# Reading an acidic patch: a nanobody against TsaE

Glu97 is the residue to watch. It belongs to the target, the TsaE protein from Clostridia, which helps bacteria make a modified base in transfer RNA. Glu97 sits at the end of a helix beside Asp96 and the greasy Phe98, with the loop from Ile99 to Asp102 just beyond. How should a binder treat so much negative charge next to so much oil?

Our binder is a nanobody, numbered sequentially along the chain shown. Every structure and outcome here is computed, inferred from how a structure prediction model rates the interface; nothing has been measured.

Target (the sequence may be one domain): MSEVTRFMTHGQEETIALASAVAQMLAPGDTVLLHGDLGAGKSVFARGLGRGLGVTGAMPSPTFVLLIPHEGRVPFYHYDLYRISDPDEFEQAGLDEFIGGDGVAAVEWPEMADLDVEPALTVTIERTDDDDAARVISIVNAGVKGYNPEALSRWRTEA

Starting nanobody: QVQLAESGGGLVQAGGSLRLSCAASGRTSSIFQMGWFRQAPGKERDFVAGIRLSSGNTYYADSVKGRFTITRDNYKNTLYLQMDSLKPEDTAVYYCKGTVKLGSRWKIVQVWGQGTLVTVSS

In silico complex, binder last:
């Protein structure tokens, strides 16, 4: 059973800080799969990943274009698959060409393409009932060699 | 399944050249990207060069641009890395990698060869 590491953040800045720390652990060929309901914070996490990889420009949402490439210390490919109409569209549009290559990919709504990638971190972001600013962030590692949850201990939570 | 086998490594003097080969076997039609990575002793594995098979687009790490050339022979299912103007810091085990679509569902995985040692003496 792959271990789940669980974290708590309070507000967007803390989510960005956690994601930036995760980005320091990523290497070319790694993928981050981002799950969560609409408005849960997937795009905030993706922007934190971009900052942690050294992206300095604007990071607009790729919801309408499906993929926006960025330049950091390595290429950073930010996908949003919310608008994909069926799983085969991802491959037919040639979007899979950037997975597992020269950079790091972050994929919002990977379930829309039935996307299953290794190596990957699967990140699930959930709201809490009692604090609108709080997020529970669960990370499952499938083969990302640099992932070190002990370096994320200041955000770590048990439940 | 897909298997990758590297060859062509060896000892070379600084300024010299080597050509690495990566033979792909098995379900090679399922490969959509190939590339080269390298790992120096005590270091993490680093990206060197890649090629996207559908477009033919090539990509290089900054440290090797202008010195290394990645090519592919479709008839032989073989990936090549031509390494020119070699430096001692290029000393590493070089790995071939394939990015592969598996089975009847869309699963994307990486397949690695066993590596070939390149040693560049000063």
């Amino acid at each position: 059973m792959s271990e789940v590491t669980r974290f708590m953040t309070h507000g967007q800045e803390e989510t960005i800080a956690l994601a930036s720390a995760v980005a320091q652990m990523l290497a070319p060929g790694d993928t981050v799969l981002l799950h969560g309901d609409l408005g849960a914070g997937k795009s905030v996490f993706a922007r934190g990943l971009g900052r942690g990889l050294g992206v300095t420009g604007a990071m607009p949402s790729p919801t309408f274009v499906l993929l926006i490439p960025h330049e950091g210390r390595v290429p950073f490919y930010h996908y949003d698959l919310y608008r994909i109409s069926d799983p085969d569209e991802f491959e037919q549009a040639g979007l899979d060409e950037f997975i597992g290559g020269d950079g790091v990919a972050a994929v919002e709504w990977p379930e829309m393409a039935d996307l299953d990638v290794e190596p990957a971190l699967t990140v699930t972001i959930e709201r809490t009932d009692d604090d609108d600013a709080a997020r529970v962030i669960s990370i499952v590692n499938a083969g990302v060699k640099g992932y070190n949850p002990e370096a994320l201990s200041r955000w770590r939570t048990e439940a | 399944q897909v298997q990758l086998a590297e060859s062509g490594g060896g000892l070379v003097q600084a300024g010299g050249s080597l050509r690495l080969s990566c033979a792909a076997s098995g379900r090679t039609s399922s490969i959509f990207q190939m590339g080269w990575f390298r790992q120096a002793p005590g270091k993490e594995r680093d990206f060197v060069a890649g090629i996207r098979l559908s477009s033919g687009n090539t990509y290089y790490a900054d440290s090797v641009k202008g010195r290394f050339t990645i090519t592919r022979d479709n008839y032989k299912n073989t990936l090549y890395l031509q390494m020119d103007s070699l430096k001692p810091e290029d000393t590493a085990v070089y790995y071939c990698k394939g990015t592969v679509k598996l089975g009847s569902r869309w699963k994307i995985v990486q397949v690695w060869g066993q590596g070939t040692l390149v040693t560049v003496s000063s």

At the start, binder Gln33, Arg52 and Ser54 all reach target Glu97. In CDR3, binder Lys101 pairs with target Glu91 and Asp96, Lys107 pairs with Glu118, and the backbone of Ile108 bonds with the backbones of Asp116 and Glu118. This design is our first reference.

## Trial 1: R52K/R105F

In CDR2, binder Arg52 forms a salt bridge with target Asp102, hydrogen-bonds to the backbone of Glu97 and lies against Glu97 and Phe98. CDR3 Arg105 has no steady contact. What happens if Arg52 becomes lysine and Arg105 phenylalanine?

Prediction: the modelled interaction gets weaker, and the reference stays. No reliable placement emerges, so there are no new contacts to read. Lysine keeps the charge but offers fewer hydrogen bonds than arginine, which may matter; the paired mutation prevents a firm assignment.

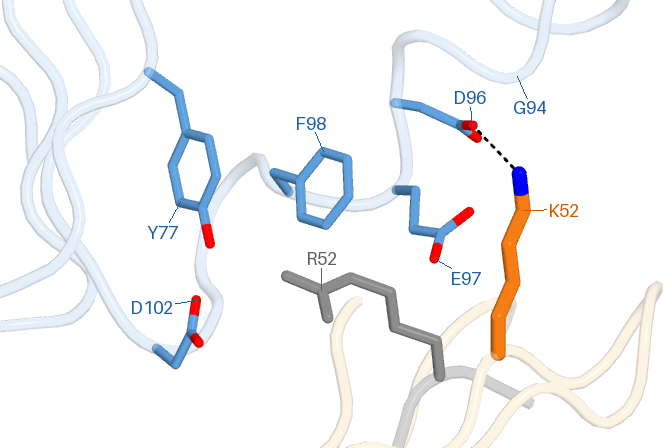
Close-up of R52K, with the old side chain gray, the new one orange and target residues including Asp96, Glu97, Phe98 and Asp102 blue. In every panel, a dashed line is a polar contact in that particular model; a bond that most other predictions lack is treated as absent in the text.

## Trial 2: W106Y/Q110L

Both positions are in CDR3. Binder Trp106 rests on target Glu91, and Gln110 on Gly100 and Pro119. Can a smaller aromatic ring and a nonpolar side chain serve here?

Prediction: the modelled interaction gets stronger, and this double mutant becomes the reference. Tyr106 touches target Glu91 and Leu115, and its backbone bonds with that of Asp116. Leu110 adds Gly29 to its contacts and a backbone bond with Glu118. Ile108 now meets Leu115, while Lys101 loses its packing on Glu91 but keeps its salt bridges. Leucine probably suits Pro119 better than polar glutamine does, though the two mutations' shares cannot be separated.

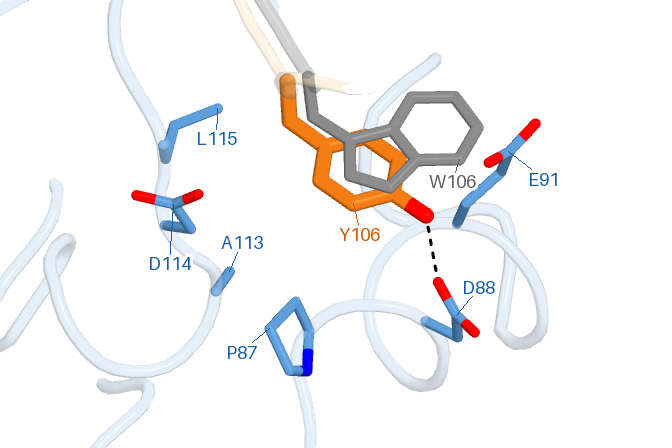
Close-up of W106Y, with target residues including Glu91, Asp114 and Leu115.

## Trial 3: K101Q/I108Q/L110I

In CDR3, binder Lys101 forms salt bridges with target Glu91 and Asp96. Ile108 packs against Ile99 and Leu115 and keeps its backbone bonds; Leu110 covers Gly29, Gly100 and Pro119 and bonds through its backbone with Glu118. Does the loop tolerate glutamine at 101 and 108, with isoleucine at 110?

Prediction: much weaker, so the reference stands. The model finds no dependable pose. Removing a positive charge that faces two acids, and putting a polar group among nonpolar neighbours, are both plausible causes, but the trial cannot rank them.

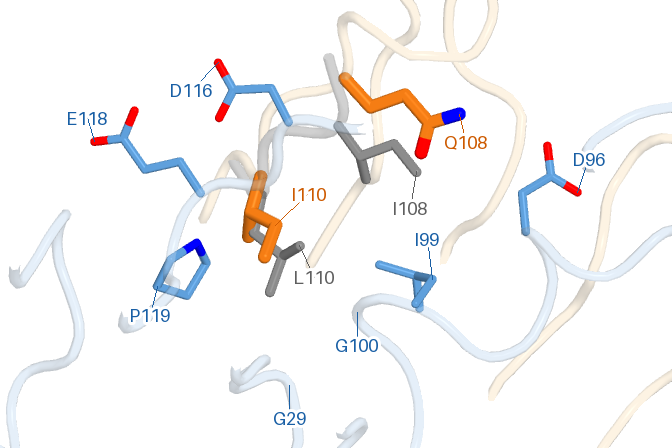
Close-up of I108Q and L110I laid onto the earlier design's pose, with target residues including Ile99, Gly100, Glu118 and Pro119.

## Trial 4: Q33S

Binder Gln33, in CDR1, packs on target Glu97 and uses its side chain to hydrogen-bond to the backbones of Glu97 and Ile99. Is serine, also polar but shorter, enough?

Prediction: the modelled interaction gets much weaker, and the reference is kept. No trustworthy arrangement appears. Serine is probably too short to replace glutamine's contacts in this setting.

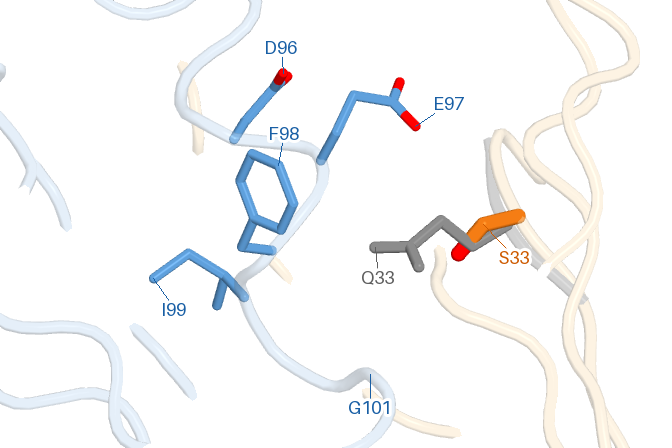
Close-up of Q33S laid onto the earlier design's pose, with target residues including Glu97, Phe98 and Ile99.

## Trial 5: K97T/I108F/L110I

Binder Lys97, in CDR3, hydrogen-bonds to the backbone of target Gly100. Ile108 still packs on Ile99 and Leu115, and Leu110 on Gly29, Gly100 and Pro119, both with their backbone bonds. What if these three become threonine, phenylalanine and isoleucine?

Prediction: again the interaction weakens greatly in the model, and the reference does not change. The new contacts are unresolved. Phenylalanine is nonpolar like isoleucine but larger, so crowding is possible; with three mutations at once, it remains only a possibility.

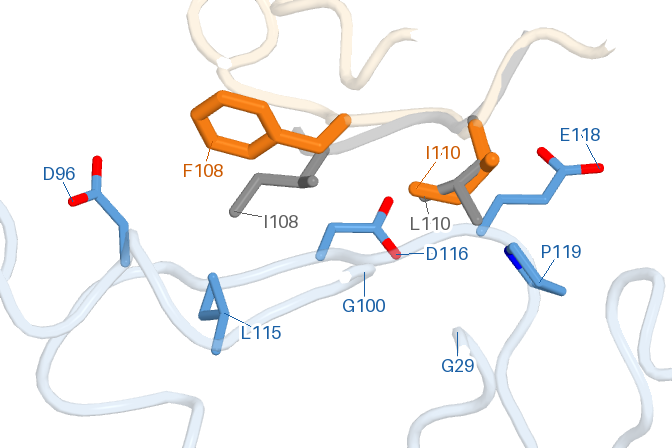
Close-up of I108F and L110I laid onto the earlier design's pose, with target residues including Gly100, Leu115, Asp116 and Pro119.

## Trial 6: Q33L

Return to binder Gln33, with its packing on target Glu97 and its bonds to the backbones of Glu97 and Ile99. Would leucine, similar in size but nonpolar, do the job?

Prediction: much weaker, with the reference unchanged. The model offers no secure pose. Leucine's side chain cannot hydrogen-bond, which likely costs it here.

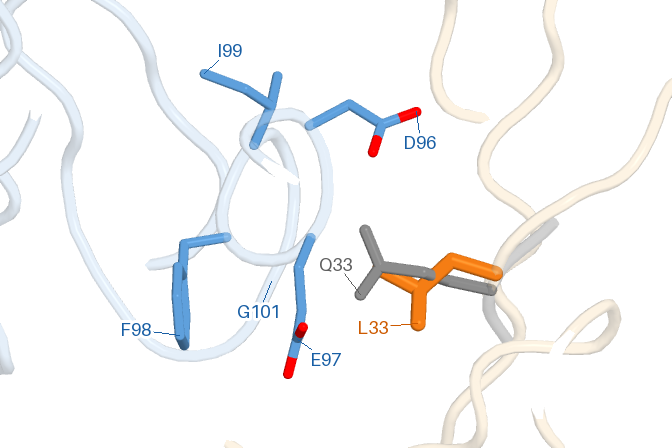
Close-up of Q33L, with target residues including Glu97, Phe98 and Ile99.

## Trial 7: Q33S/M34E/R52Y

Serine returns at 33, this time in company. In the reference, binder Gln33 has the contacts just described, Met34 in CDR1 has no steady contact, and Arg52 packs on and forms a salt bridge with target Glu97. What follows when they become serine, glutamate and tyrosine together?

Prediction: the modelled interaction gets much stronger, and the triple mutant becomes the reference. Tyr52 hydrogen-bonds to target Asp96 and packs on Asp96 and Glu97. Binder Asn57 and Tyr59 both gain hydrogen bonds to Glu97, and Tyr59 packs there too. Ser33 and Glu34 touch nothing steadily, and Leu110 lets go of Gly29. Tyrosine can combine aromatic packing with hydrogen bonding, a likely asset, but the gain belongs to the trio.

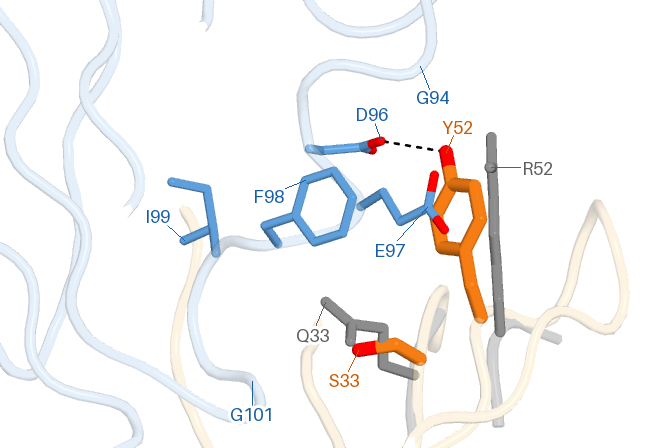
Close-up of R52Y and Q33S, with target residues including Asp96, Glu97 and Phe98.

## Trial 8: F32V/T99N

Binder Phe32, in CDR1, packs on target Asp96. CDR3 Thr99 only grazes Ile99 and Gly100. Can valine and asparagine take over?

Prediction: a large weakening, so the reference remains. The model is not confident where the parts sit. Valine lacks phenylalanine's broad ring, which may reduce cover over Asp96, but asparagine's share is unknown.

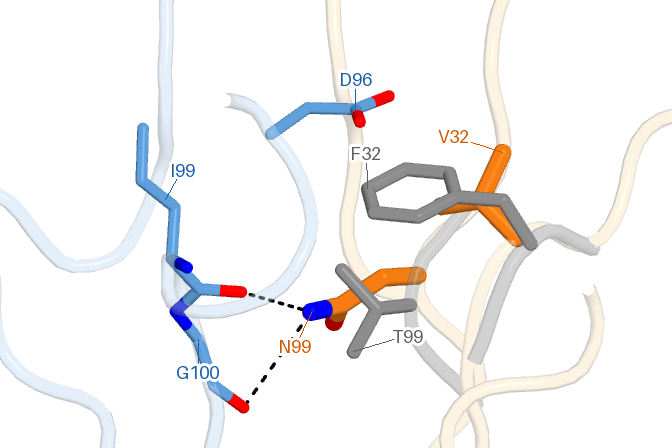
Close-up of T99N and F32V, with target residues Asp96, Ile99 and Gly100.

## Trial 9: Y106W

Binder Tyr106 packs on target Glu91 and Leu115, with a backbone bond to Asp116. What does restoring the starting tryptophan do, now that its surroundings have changed?

Prediction: much weaker; the reference holds. No firm pose is available to explain it. Tryptophan's extra bulk may be hard to accommodate.

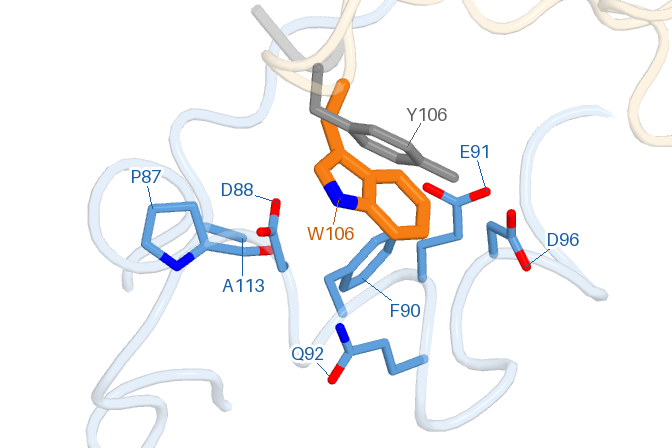
Close-up of Y106W laid onto the earlier design's pose, with target residues including Phe90, Glu91 and Ala113.

## Trial 10: F32V/Y52L/N57Y

Binder Phe32 packs on target Asp96. Tyr52 packs on Asp96 and Glu97 and hydrogen-bonds to Asp96, while CDR2 Asn57 hydrogen-bonds to Glu97. Can valine, leucine and tyrosine replace them?

Prediction: the interaction becomes far weaker in the model, leaving the reference in place. Its contacts cannot be read with confidence. Leucine at 52 loses both the ring and the polar group, a reasonable suspect among three.

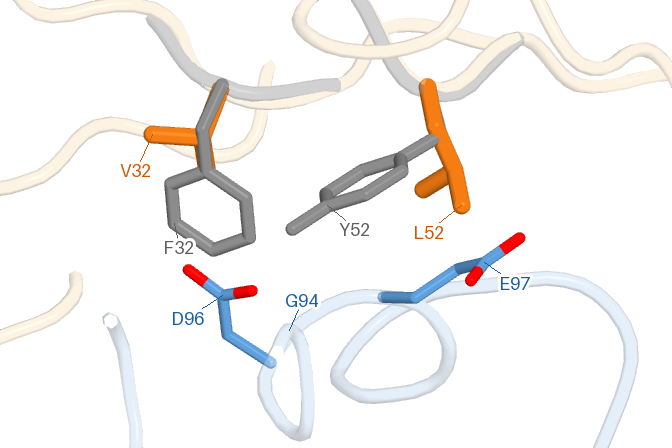
Close-up of Y52L and F32V laid onto the earlier design's pose, with target residues Gly94, Asp96 and Glu97.

## Trial 11: Y52N/T99Q/I108L

Binder Tyr52 has the same contacts with target Asp96 and Glu97, and Thr99 the same faint touch. Ile108 packs on Ile99, Leu115 and Val117, with backbone bonds to Asp116 and Glu118. How do asparagine, glutamine and leucine compare?

Prediction: much weaker, and the reference is retained. The pose is again uncertain. Asparagine is polar but has no aromatic ring, which may hurt at 52; the other two mutations blur the picture.

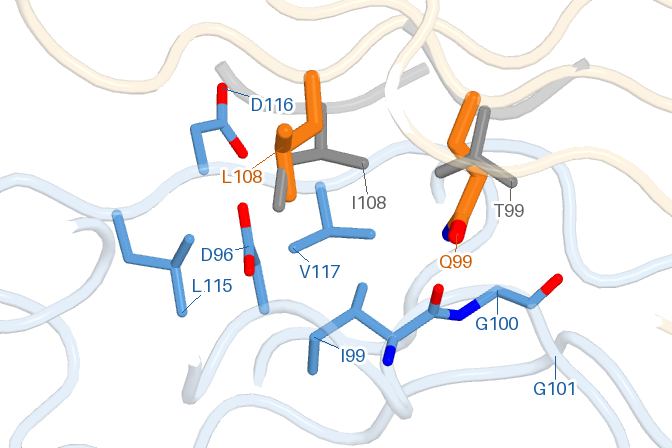
Close-up of I108L and T99Q laid onto the earlier design's pose, with target residues including Ile99, Gly100, Leu115 and Val117.

## Trial 12: Y59G

Binder Tyr59, in CDR2, hydrogen-bonds to target Glu97 and packs on Glu97 and Phe98. What is left if it becomes glycine?

Prediction: the modelled interaction gets much weaker, and the reference stays. No settled pose replaces the old one. Glycine has no side chain with which to pack or hydrogen-bond, the probable reason.

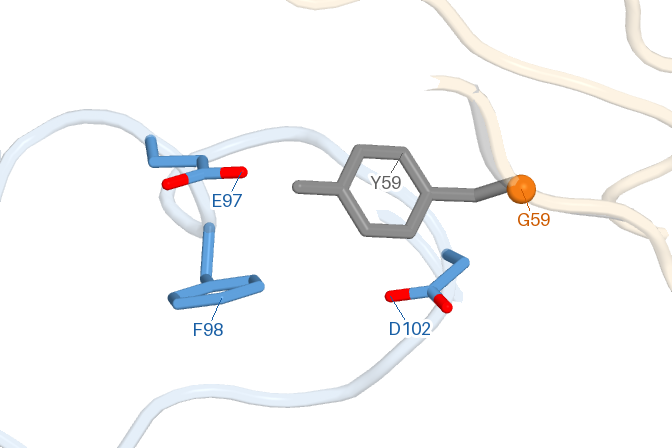
Close-up of Y59G laid onto the earlier design's pose, with target residues Glu97, Phe98 and Asp102.

## Trial 13: Y52T

Now binder Tyr52 changes alone. It packs on target Asp96 and Glu97 and hydrogen-bonds to Asp96. Threonine keeps a hydroxyl group but drops the ring: does that suffice?

Prediction: no, the interaction weakens greatly, and the reference carries on. The model commits to no new contacts. The hydroxyl alone seems insufficient without the size and aromatic surface of tyrosine.

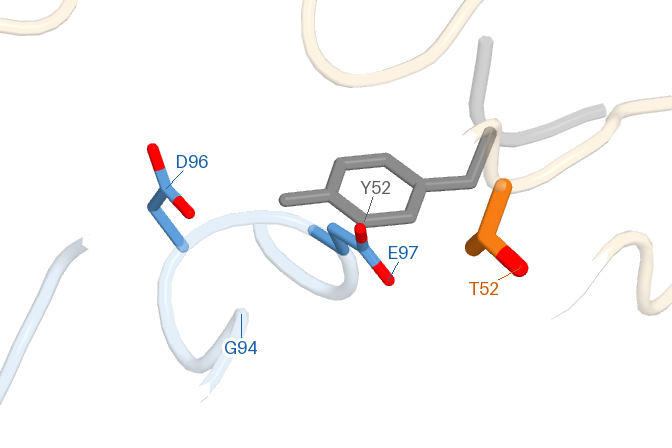
Close-up of Y52T, with target residues Gly94, Asp96 and Glu97.

## Trial 14: Y52L/L110Y

Binder Tyr52 holds target Asp96 and Glu97; Leu110 packs on Gly100 and Pro119 and keeps its backbone bond with Glu118. What if 52 becomes leucine and 110 tyrosine?

Prediction: much weaker, so the reference persists. The binder also sits differently on the target. Leu52 meets Glu71, Val74 and Pro75, while Tyr110 packs on Glu97 and Phe98 and hydrogen-bonds to Asp102. Leucine cannot supply Tyr52's polar contact, perhaps part of the cause, but the shifted pose makes a residue-by-residue comparison unsafe.

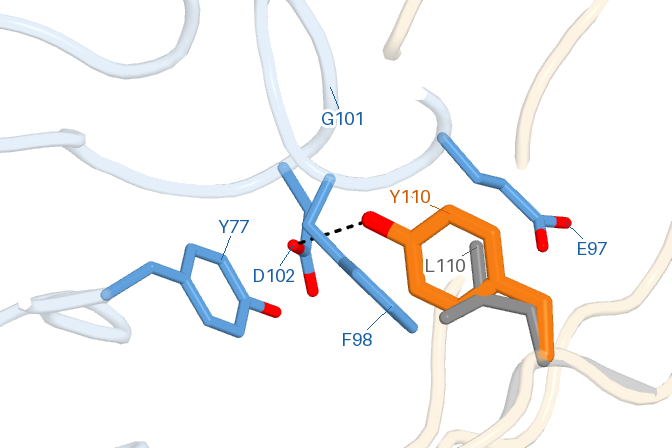
Close-up of L110Y, the old binder laid onto the new pose, with target residues including Glu97, Phe98 and Asp102.

## Trial 15: Y106L

Binder Tyr106 packs on target Glu91 and Leu115, and its backbone bonds with Asp116. Does this position need an aromatic ring at all?

Prediction: the modelled interaction gets stronger, and Y106L joins the reference. Leu106 keeps all those contacts and adds Phe90, while binder Lys101 regains its packing on Glu91. A compact nonpolar side chain probably suits Phe90 and Leu115.

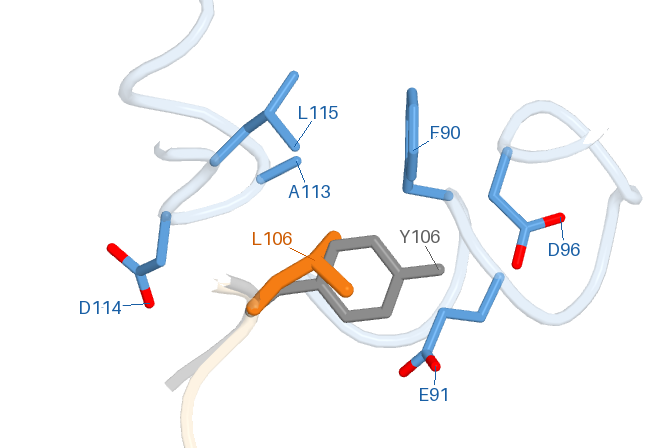
Close-up of Y106L, with target residues including Phe90, Glu91 and Leu115.

## Trial 16: Y52F/I108L

Phenylalanine is tyrosine without the hydroxyl. Binder Tyr52 still hydrogen-bonds to target Asp96 and packs on Asp96 and Glu97; Ile108 packs on Ile99 and Leu115 and keeps its backbone bonds. What do phenylalanine at 52 and leucine at 108 do together?

Prediction: the modelled interaction holds about level, and the reference is not replaced. But the pose differs: Phe52 touches target Glu71, Val74 and Pro75, and Leu108 touches Leu67, Pro69, Tyr77 and Phe98. These nonpolar side chains may find compensating greasy contacts there, so this is no clean test of the hydroxyl at the original site.

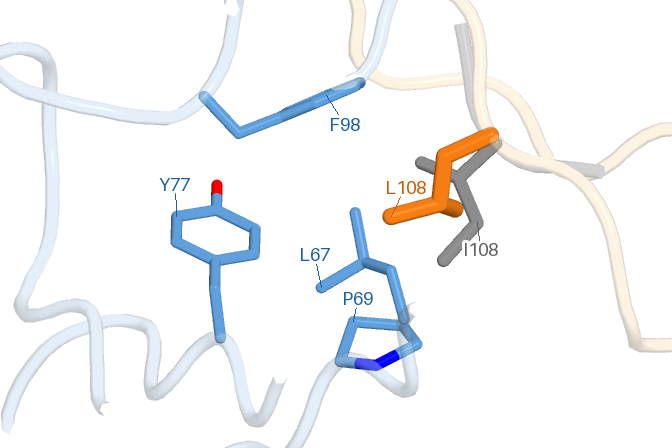
Close-up of I108L, the old binder laid onto the new pose, with target residues Leu67, Pro69, Tyr77 and Phe98.

## Trial 17: L110V

Binder Leu110 packs on target Gly100 and Pro119 and bonds through its backbone with Glu118. Is valine, nonpolar but smaller, close enough?

Prediction: much weaker, and the reference remains. Val110 keeps Pro119 and the backbone bond but loses Gly100; framework Phe47 also loses Gly101. The smaller side chain probably fills the space less well, though so large an effect is more than these few lost contacts plainly explain.

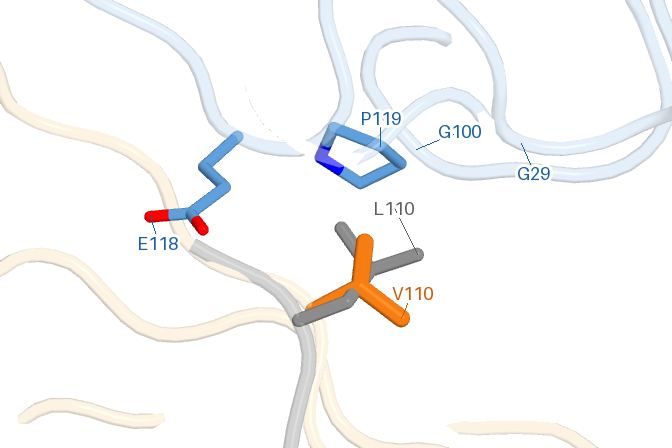
Close-up of L110V, with target residues Gly29, Gly100, Glu118 and Pro119.

## The overall best

The best design is the reference set by Y106L. It carries Q33S, M34E, R52Y, W106L and Q110L relative to the start, and its modelled interaction is much stronger.

Final nanobody: QVQLAESGGGLVQAGGSLRLSCAASGRTSSIFSEGWFRQAPGKERDFVAGIYLSSGNTYYADSVKGRFTITRDNYKNTLYLQMDSLKPEDTAVYYCKGTVKLGSRLKIVLVWGQGTLVTVSS

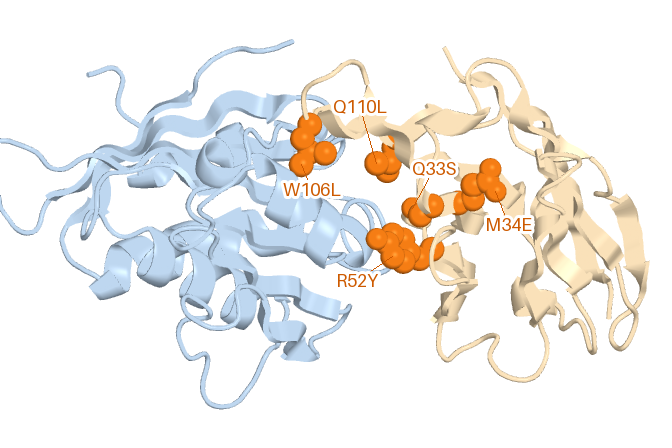
The whole final complex, target pale blue and binder pale orange, with the side chains that differ from the start as orange spheres.

## What this target wants from a binder

What do the predictions favor? Around target Asp96 and Glu97, they favor tyrosines in CDR2 that offer both a ring and a polar group. Tyr59 should not be cut to glycine, nor Tyr52 to threonine. Leucine and asparagine at 52 also fare badly, but only in company, and phenylalanine is untested alone. Gln33 cannot simply become serine or leucine beside Arg52, yet serine is acceptable alongside Glu34 and Tyr52: context decides. Phe32 over Asp96 looks worth keeping, on mixed evidence.

In CDR3, position 106 favors compact, nonpolar leucine near target Phe90 and Leu115, and disfavors bulky tryptophan. Position 110 favors leucine against Gly100 and Pro119; valine falls short, while isoleucine and tyrosine appear only in weaker combinations. Isoleucine at 108 suits Ile99 and Leu115, though its replacements are never tested alone.

Positive charge belongs opposite the target's acids: Lys101 faces Glu91 and Asp96, and Lys107 faces Asp116 and Glu118. Losing Lys101's charge is an expected risk, seen only in a combination; Lys107 is never changed. Binder Arg45, by contrast, lies near target Lys145, a like-charge pairing to avoid elsewhere and an untested place to look next.